Q: What kind of surface does this antibody Fv cover on its target, a BrnT family toxin from Acidithiobacillus?

The target sequence is MIIRRIRWDEQKHQSSLEKHGLDFRDADWVLESHYRLDVPVVRNDEMRLQSFAYVFEVLAVLSLAHAERGEESCIISFRKASAEEREMYHEWLENDFTD

The starting Fv is VH: EVQLVESGGGLVQPGGSLRLSCAASGFDFDIKDMNWVRQAPGKGLEWVGEIYDEVDSYTTHYAESVKGRFTISRDDSKNSLYLQMNSLKTEDTAVYYCAREETVLHRATMPAAGFDPWGQGTTVTVSS VL: DIVMTQTPLSLSVTPGQPASISCKSSQSLLPKYGFTYLNWVLQKPGQSPQRLIYEVSNRFSGVPDRFSGSGSGTDFTLKISRVEAEDVGVYYCMQVYSLTTFGQGTKLEIK

In silico complex, binder last:
């Protein structure tokens, strides 16, 4: 059984929480979703994930930026998905998702 | 309607300073990386610099030709992008465009796909 | 910085004839994760630049299918199968792999 360790930079957590109203402690709402879409983002040969999932606790599609290192997830940002991101997520769910 | 509108261009003497603004509308500005590109009269496009969104801590990068003299900033609450230009030189004379980095959905990835939209440009003339 | 070199810098084409523009990068644009960050941009006379093609060969919505892109590594090509009057302008290749750099531009004119 793999148990995910979640960590973050505390300054980043506070700024993201103030801006978006979503606590990094709730990142498992996205990370553990069966309907999670992971989008790799590569900048200067570094990769992170932008993950999307509908979260019933918030009644919204959420967007979670995180970097994965083995059994750890480093949370960078947590917010509601934009309109464009919601449309892409729903299109993926309808056309490409496989249970 | 997705729009970018630059302003703040004008005539300035060498060694002077000028601040350009770019007003964004019609999209979620705060989740988009933004760029400045310039075009000297009769010349091609030259990338000036970029600023990332909040996820990457608003990190900036600059072309070598402007590094140390130009500063890019943004105010997401005002949907605005800025270019502070100091120690201006005659070779900085150009039309300055702001541009939004665009991504596309491609096989469950969102690769960078160039710039769209571009603003209309604002003209900076550095001349005695 | 990655230098993008276009050839030719100017083309004069009879309407209905093909056009081909070469773009070479100073280093490979094959990234670690399988994407080639090579785009093409058009600037029509008196207008701001506009997107044409992303990731070597993918046309954006609204771009006619007479435009095609190809290439890999360091060598890329934009082709217009039959040039029309509305295709007049300056074409730039553009990399966004490491920072952003543009080619010098290729001016397409109708003769």
């Amino acid at each position: 059984m793999i148990i995910r360790r979640i960590r973050w930079d505390e300054q980043k957590h506070q700024s993201s929480l103030e801006k978006h109203g979503l606590d990094f402690r709730d990142a498992d709402w996205v990370l553990e979703s069966h309907y999670r879409l992971d989008v790799p983002v590569v900048r200067n040969d570094e990769m992170r994930l932008q993950s999307f999932a509908y979260v019933f606790e918030v009644l919204a599609v959420l967007s979670l930026a995180h970097a994965e290192r083995g059994e750890e997830s480093c949370i960078i940002s947590f917010r509601k998905a934009s309109a464009e991101e919601r449309e892409m997520y729903h299109e993926w769910l309808e056309n490409d998702f496989t249970d | 309607e997705v729009q970018l509108v630059e302003s703040g261009g004008g005539l300035v003497q060498p060694g002077g300073s000028l601040r350009l603004s770019c007003a964004a509308s019609g999209f979620d500005f705060d989740i988009k990386d933004m760029n400045w590109v310039r075009q000297a009269p009769g010349k091609g496009l030259e990338w000036v610099g970029e600023i990332y969104d909040e996820v990457d801590s608003y990190t900036t990068h600059y072309a070598e030709s402007v590094k140390g003299r130009f500063t890019i900033s943004r105010d997401d609450s005002k949907n605005s992008l800025y270019l502070q230009m100091n120690s201006l030189k005659t070779e900085d004379t150009a039309v300055y465009y702001c541009a939004r980095e665009e991504t596309v959905l491609h096989r469950a990835t969102m690769p960078a796909a160039g710039f769209d939209p571009w603003g209309q440009g604002t003209t900076v003339t550095v001349s005695s | 910085d990655i230098v993008m070199t276009q050839t030719p810098l100017s083309l004069s084409v009879t309407p209905g004839q093909p056009a081909s523009i070469s773009c070479k990068s100073s280093q490979s644009l094959l990234p670690k994760y399988g994407f080639t960050y090579l785009n093409w941009v058009l600037q029509k006379p008196g207008q701001s630049p506009q997107r044409l093609i992303y990731e070597v060969s993918n046309r954006f919505s609204g771009v006619p299918d007479r435009f095609s892109g190809s290439g890999s590594g360091t060598d890329f090509t934009l082709k217009i199968s039959r040039v029309e009057a509305e295709d007049v302008g300056v074409y730039y290749c553009m990399q966004v792999y490491s920072l952003t750099t543009f080619g010098q531009g290729t001016k397409l004119e109708i003769k």

A: It covers a strand with exposed hydrophobic side chains, the adjoining polar loop, and charged residues on nearby strands and helices. All structures and effects here are computed, not measured experimentally. Numbering is sequential along each chain rather than by an antibody scheme. Binder residues are marked VH or VL, and the rest are the target's.

Q: What does VH Y52→D/E54→D/S57→D/Y58→L do?

A: At the start, VH Y52 rests on R43, VH E54 and VH S57 hydrogen-bond to K12, and VH Y58 grazes K19. The variant ranks about the same, so the start remains the parent sequence, the best design so far. VH D54 and VH D57 form salt bridges with K19 and K12, perhaps offset by the lost packing against R43.

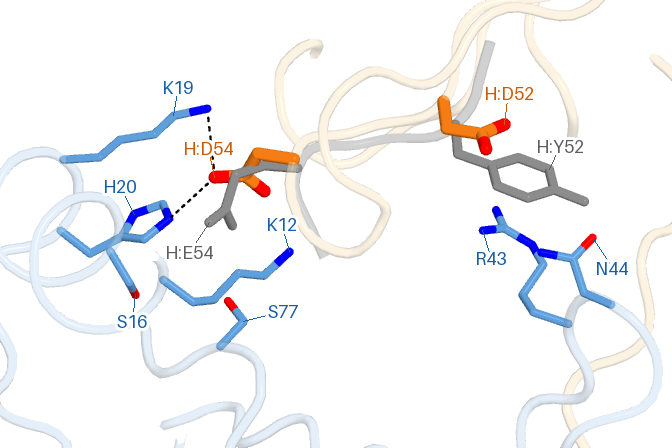
VH E54→D/Y52→D is shown near K12, K19 and R43, with old side chains gray, new ones orange and target residues blue. Dashes in these pictures mark polar contacts in a single prediction; the text follows the consensus of the predictions, so the two can differ.

Q: And VH Y52→E/E54→Y with VL K32→H?

A: Besides the same VH contacts with R43 and K12, this involves VL K32, which hydrogen-bonds to the backbone of D45. Predicted affinity is lower. No reliable pose emerges, so contacts cannot explain why.

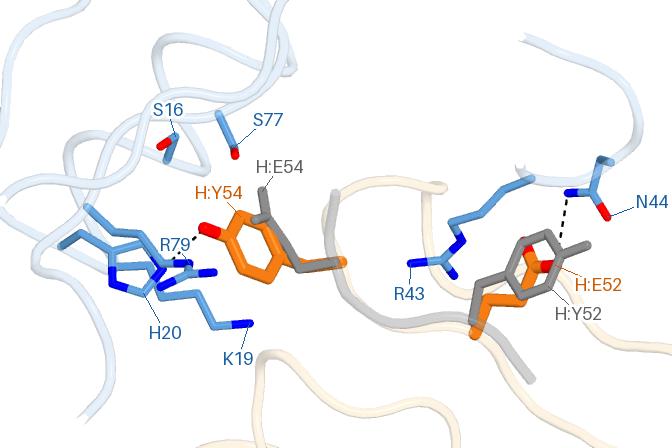
VH E54→Y/Y52→E is shown near K19, H20 and R43.

Q: How does VH E54→S/V55→L/M110→W fare?

A: VH E54 and VH V55 bond to K12 through their backbones, the valine also lies against R48 and A65, and VH M110 covers V39 and M88. This variant ranks worse. Its placement is uncertain, and no single substitution can be blamed.

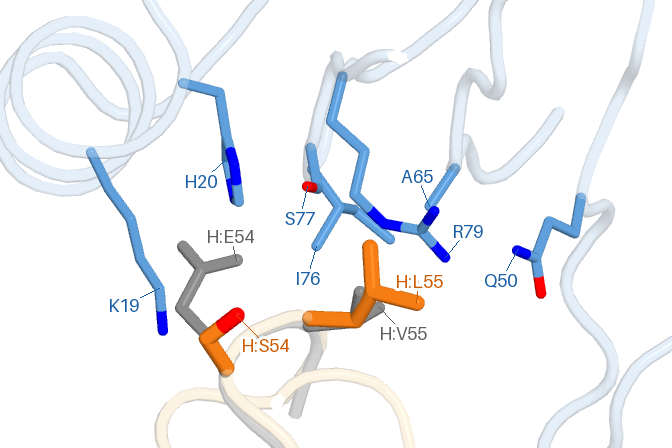
VH V55→L/E54→S appears beside K19, A65 and S77.

Q: What about VH D28→N/I31→D/D56→N/V104→T?

A: VH D28 skims S82 and A83, VH I31 leans on R79, VH D56 pairs with R43 and R48, and VH V104 has no lasting contact. The set is expected to hurt. Neutralizing an acid between two arginines could be costly, but without a dependable pose that is a guess.

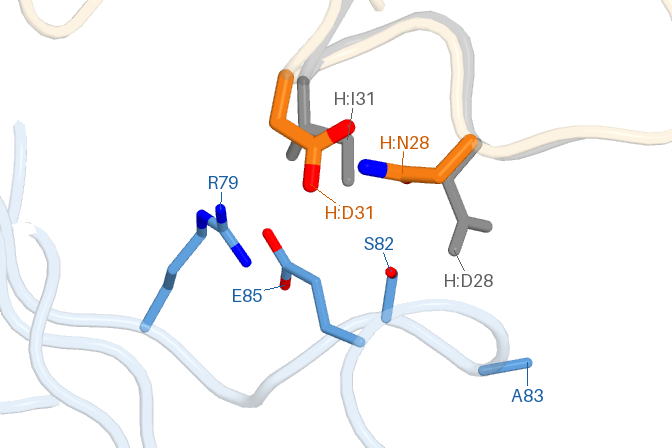
VH I31→D/D28→N is laid onto the earlier design's pose near R79, S82 and A83.

Q: What happens with VL Y97→R alone?

A: This CDR-L3 tyrosine hydrogen-bonds to D45. The variant is predicted to bind better and becomes the parent sequence. The arginine only brushes D45, though a positive charge plausibly suits that acidic neighbor. Elsewhere, VH D28 gains hydrogen bonds to S82 and the E84 backbone while VH I31 leaves R79, so the benefit may be indirect.

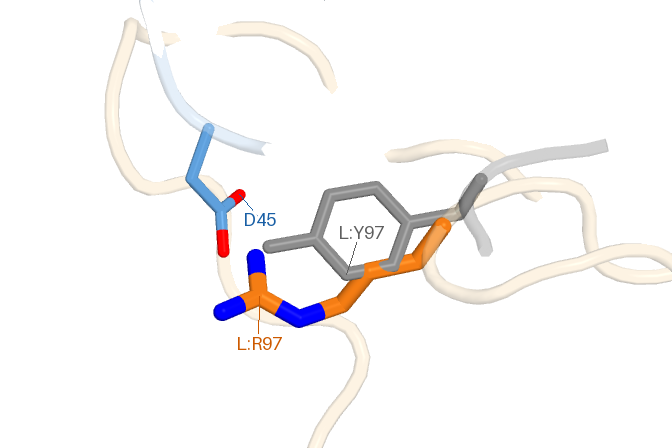
VL Y97→R is shown beside D45.

Q: Does VH T109→V matter?

A: The threonine, in CDR-H3, sits against P40. The substitution is predicted to be harmless, but is not kept. Valine has a similar shape and holds the same contact, suggesting that the hydroxyl is dispensable.

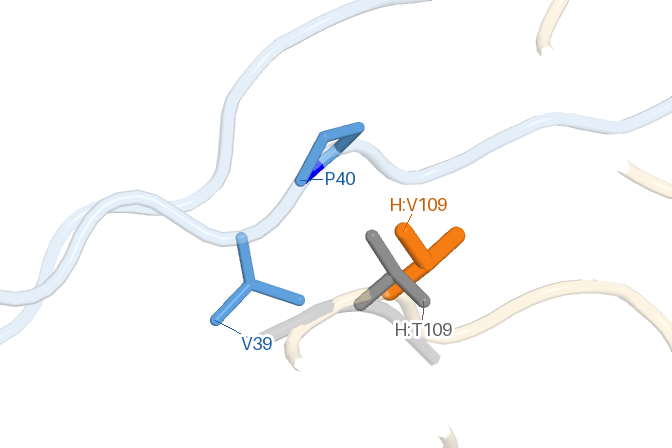
VH T109→V is shown with V39 and P40.

Q: And VH E54→W?

A: In the parent sequence, this glutamate holds K12 by a salt bridge and a backbone hydrogen bond. Predicted affinity is about level, and glutamate stays. Tryptophan lies against D9, K12 and I76 in a shifted pose, with VH D28 moving from S82 to K19 and H20. The gains and losses seem to cancel.

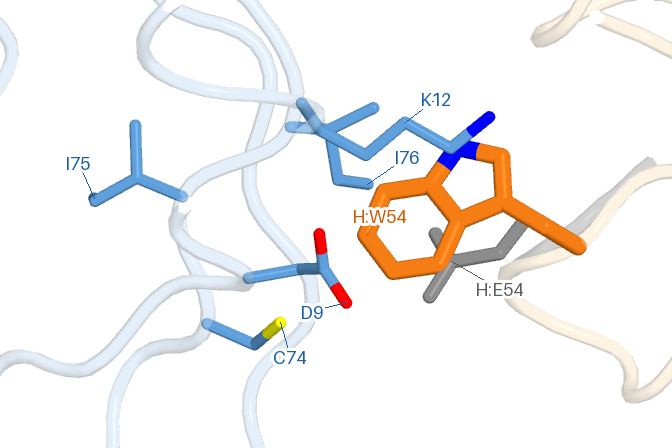
VH E54→W is shown near D9, K12 and I76, with the old binder laid onto the new pose.

Q: What of VH I31→D/V104→F/A108→S with VL N58→K?

A: VH I31 now rests on E85, VH A108 lightly meets L37 through P40, and the other two make no steady contact. The combination is predicted to be harmful. Its pose is unresolved, though an aspartate near E85 might be repelled.

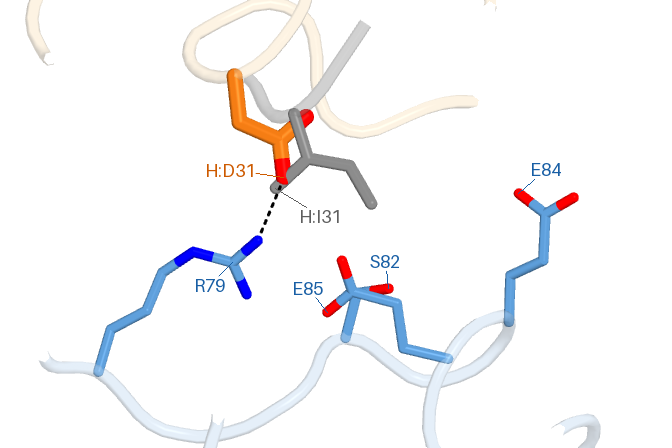
VH I31→D appears among R79, E84 and E85.

Q: How does VH E54→A/A108→K with VL K32→H compare?

A: VH E54 pairs with K12, VH A108 borders L37 through P40, and VL K32 grips D45. Predicted affinity is far lower, and there is no trustworthy pose to interpret. Both variants containing VL K32→H lose ground, which casts suspicion on it without isolating it.

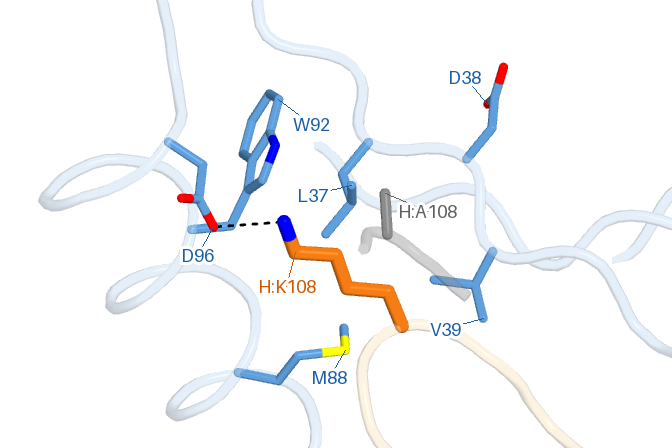
VH A108→K is shown near L37, D38, V39 and M88.

Q: What comes of VH V55→A with VL P31→S/Y37→F?

A: VH V55 presses against R48 and S77, VL P31 has no stable contact, and VL Y37 just reaches V42. The variant ranks better and is carried forward. VH A55 makes a backbone hydrogen bond to K12, VL S31 grazes D45, and VL F37 settles against V42. VH M110 also gains backbone-to-backbone hydrogen bonds with P40 and V42. A closer fit along that strand may be the reason, though the credit belongs to the group.

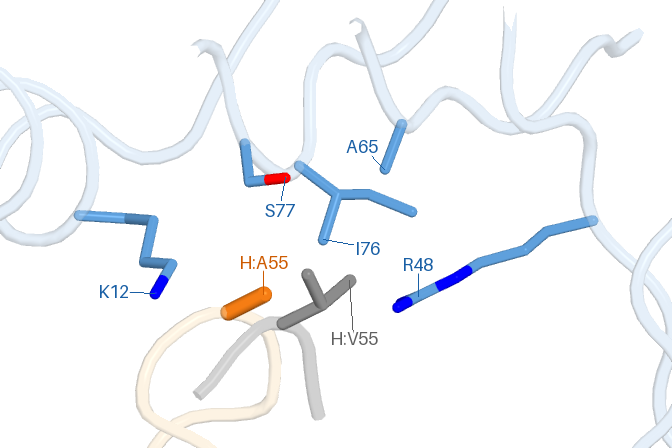
VH V55→A is shown with K12, R48 and S77.

Q: And VH P111→I?

A: The proline makes only glancing contact with V42. Predicted affinity is higher, making this the parent sequence. Isoleucine hardly touches V42 either, but VH T109 now packs there and VL Y33 meets D45, while some other contacts disappear. Removing the proline ring may let CDR-H3 settle differently.

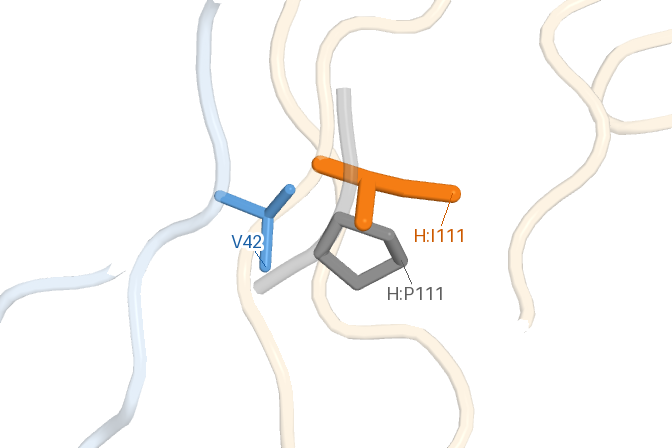
VH P111→I is shown beside V42.

Q: What about its neighbor, VH A112→P?

A: That alanine also skims V42. The ranking is essentially unchanged, so the parent sequence stands. Proline makes the same light contact, and packing against V42 passes from VH T109 to VH I111, apparently an even trade.

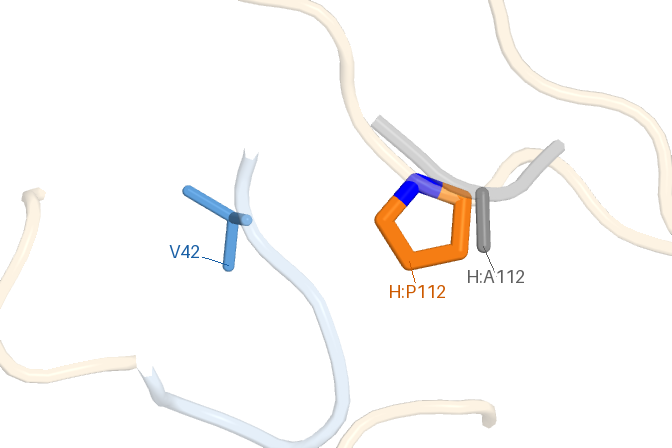
VH A112→P appears next to V42.

Q: How does VH K32→Y/Y52→R/T109→V/M110→L do?

A: VH K32 forms a salt bridge with E84, VH Y52 contacts R43 and N44, and VH T109 and VH M110 line the strand from V39 to V42. The set is predicted to be harmless and is not adopted. Valine and leucine preserve the strand contacts, and VH Y32 hydrogen-bonds to E84. VH R52 lies against R43 despite their like charges, and R43 switches its salt bridge from VH D56 to VH E101. These exchanges probably balance.

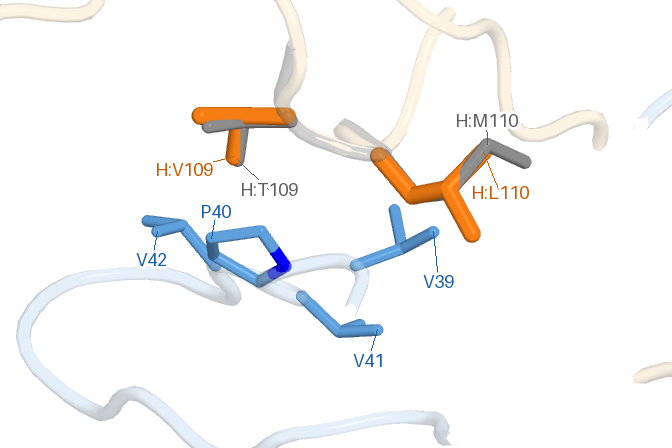
VH M110→L/T109→V is shown along V39, P40, V41 and V42.

Q: What does VH D56→P do?

A: The aspartate bridges to both R43 and R48. This variant is predicted to bind worse. Proline merely brushes K12, both salt bridges go, and VH E54 loses its hold on K12. The missing charge and a constrained CDR-H2 backbone are both likely contributors.

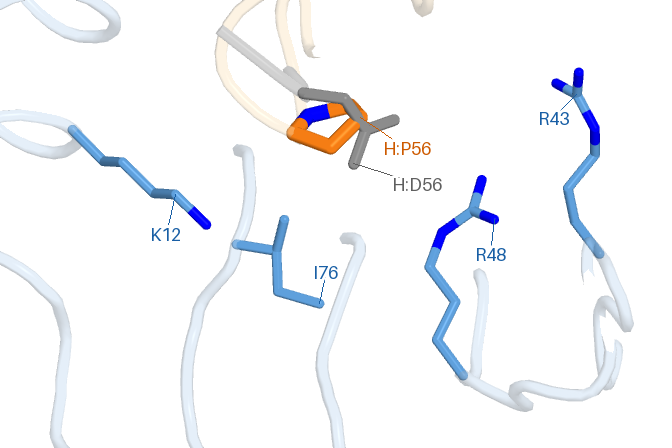
VH D56→P is shown with K12, R43 and R48.

Q: And VH Y52→R/T103→I/M110→Y/A112→P?

A: VH Y52 contacts R43 and N44, VH T103 has no regular partner, VH M110 covers V39 and V41, and VH A112 grazes V42. The combination is expected to help and becomes the parent sequence. VH Y110 keeps the strand's backbone bonds and also reaches F52. VH R52 again lies against R43, which pairs with VH E101, while VH I103 and VH P112 touch the target only lightly. Since VH Y52→R and VH A112→P each appear in neutral variants, the added aromatic contact is an appealing explanation, but no variant isolates it.

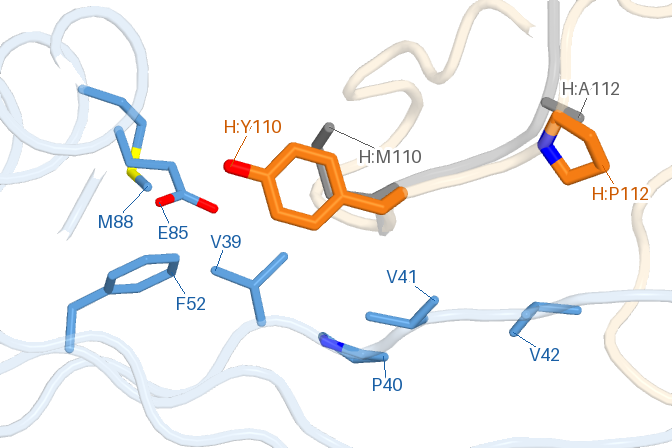
VH M110→Y/A112→P is shown near V39, V41, V42 and F52.

Q: What happens with VH T109→G and VL S31→M/Y33→N?

A: VH T109 sits on P40 and V42, VL S31 skirts V42, N44 and D45, and VL Y33 spreads over V42, D45, E46 and M47. The variant ranks far worse. Glycine scarcely reaches the strand, both new VL residues pack against V42 alone, and VH Y110 loses F52 and its backbone bond to V42. The two smaller side chains probably leave this patch poorly covered.

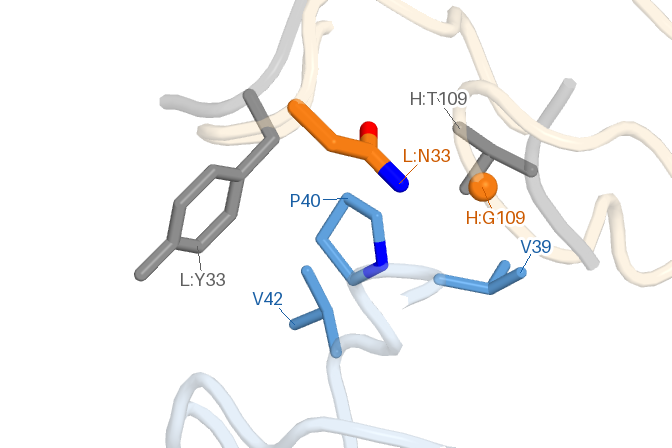
VL Y33→N and VH T109→G are shown near V39, P40 and V42, with the old binder laid onto the new pose.

Q: How about VH I31→E/D33→E/E101→D?

A: VH I31 rests on R79, and both acids pair with R43. Predicted affinity is lower. VH E31 adds a salt bridge to R79 and VH E33 keeps the one to R43, but VH D101 loses contact. Its shorter reach may matter in this combination, although the other substitutions could also carry a cost.

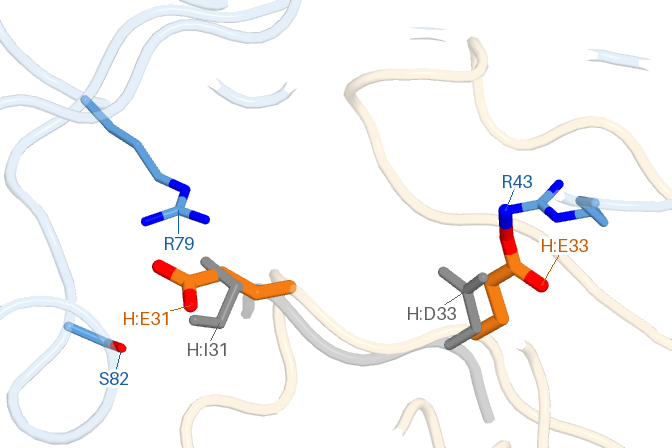
VH I31→E/D33→E is shown with R43, R79 and S82.

Q: And VH D30→N/E101→D with VL F37→Y/R97→Y?

A: VH D30 pairs with K19, VH E101 with R43, and VL R97 with D45 while also bonding to N44. VL F37 lightly touches V42 and N44. The set is predicted to be harmful. Here VH D101 still reaches R43 and both tyrosines hydrogen-bond to the target's loop, but VH N30 releases K19 and the salt bridge to D45 is gone. The new hydrogen bonds may not make up for those charge pairs.

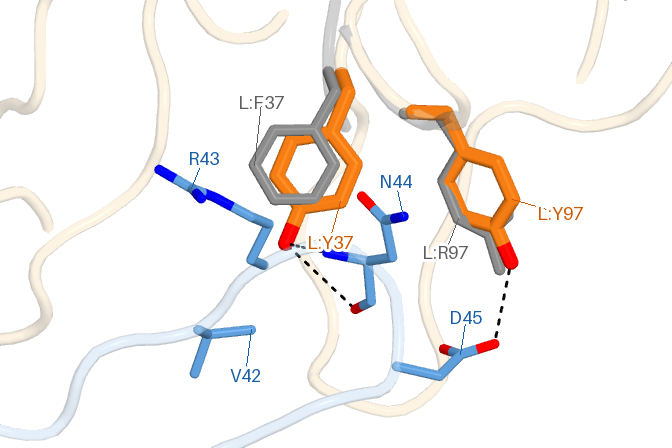
VL R97→Y/F37→Y appears beside V42, N44 and D45.

Q: Which design ranks best overall?

A: It carries VH Y52→R/V55→A/T103→I/M110→Y/P111→I/A112→P and VL P31→S/Y37→F/Y97→R, and is predicted to bind far better than the start, with a confidently modelled interface.

Its sequence is VH: EVQLVESGGGLVQPGGSLRLSCAASGFDFDIKDMNWVRQAPGKGLEWVGEIRDEADSYTTHYAESVKGRFTISRDDSKNSLYLQMNSLKTEDTAVYYCAREEIVLHRATYIPAGFDPWGQGTTVTVSS VL: DIVMTQTPLSLSVTPGQPASISCKSSQSLLSKYGFTFLNWVLQKPGQSPQRLIYEVSNRFSGVPDRFSGSGSGTDFTLKISRVEAEDVGVYYCMQVRSLTTFGQGTKLEIK

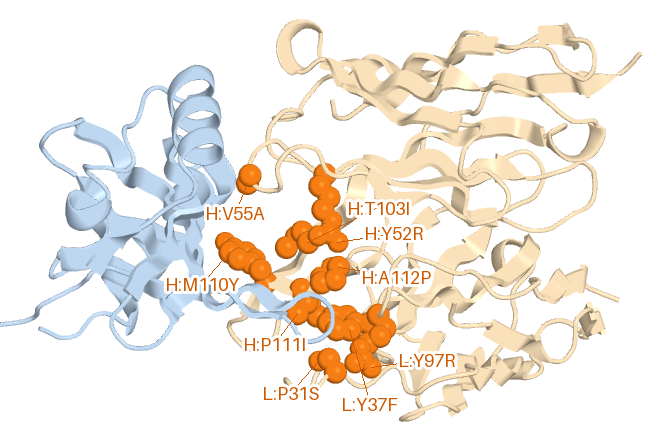
The whole final complex is shown with the target pale blue, the binder pale orange and side chains that differ from the start as orange spheres.

Q: What does this target want from a binder?

A: The predictions favor close coverage of the strand from V39 to V42. That means a large hydrophobic residue at VH 110, with its backbone bonded to the strand and, as tyrosine, reaching F52. It also means threonine or valine at VH 109, isoleucine over proline at VH 111, and aromatic rings at VL 33 and VL 35 against V42.

Around that core, they favor complementary charges: acids at VH 33 and VH 101 for R43, VH 56 for R48, and VH 30 and VH 76 for K19, with arginine at VL 97 and lysine at VL 32 beside D45. VH 54 accepts either glutamate or tryptophan next to K12.

They disfavor proline at VH 56, as well as combinations that shrink VH 109 and VL 33, put an acid at VH 31 or place histidine at VL 32. New salt bridges bring no predicted gain in several variants that give up existing contacts.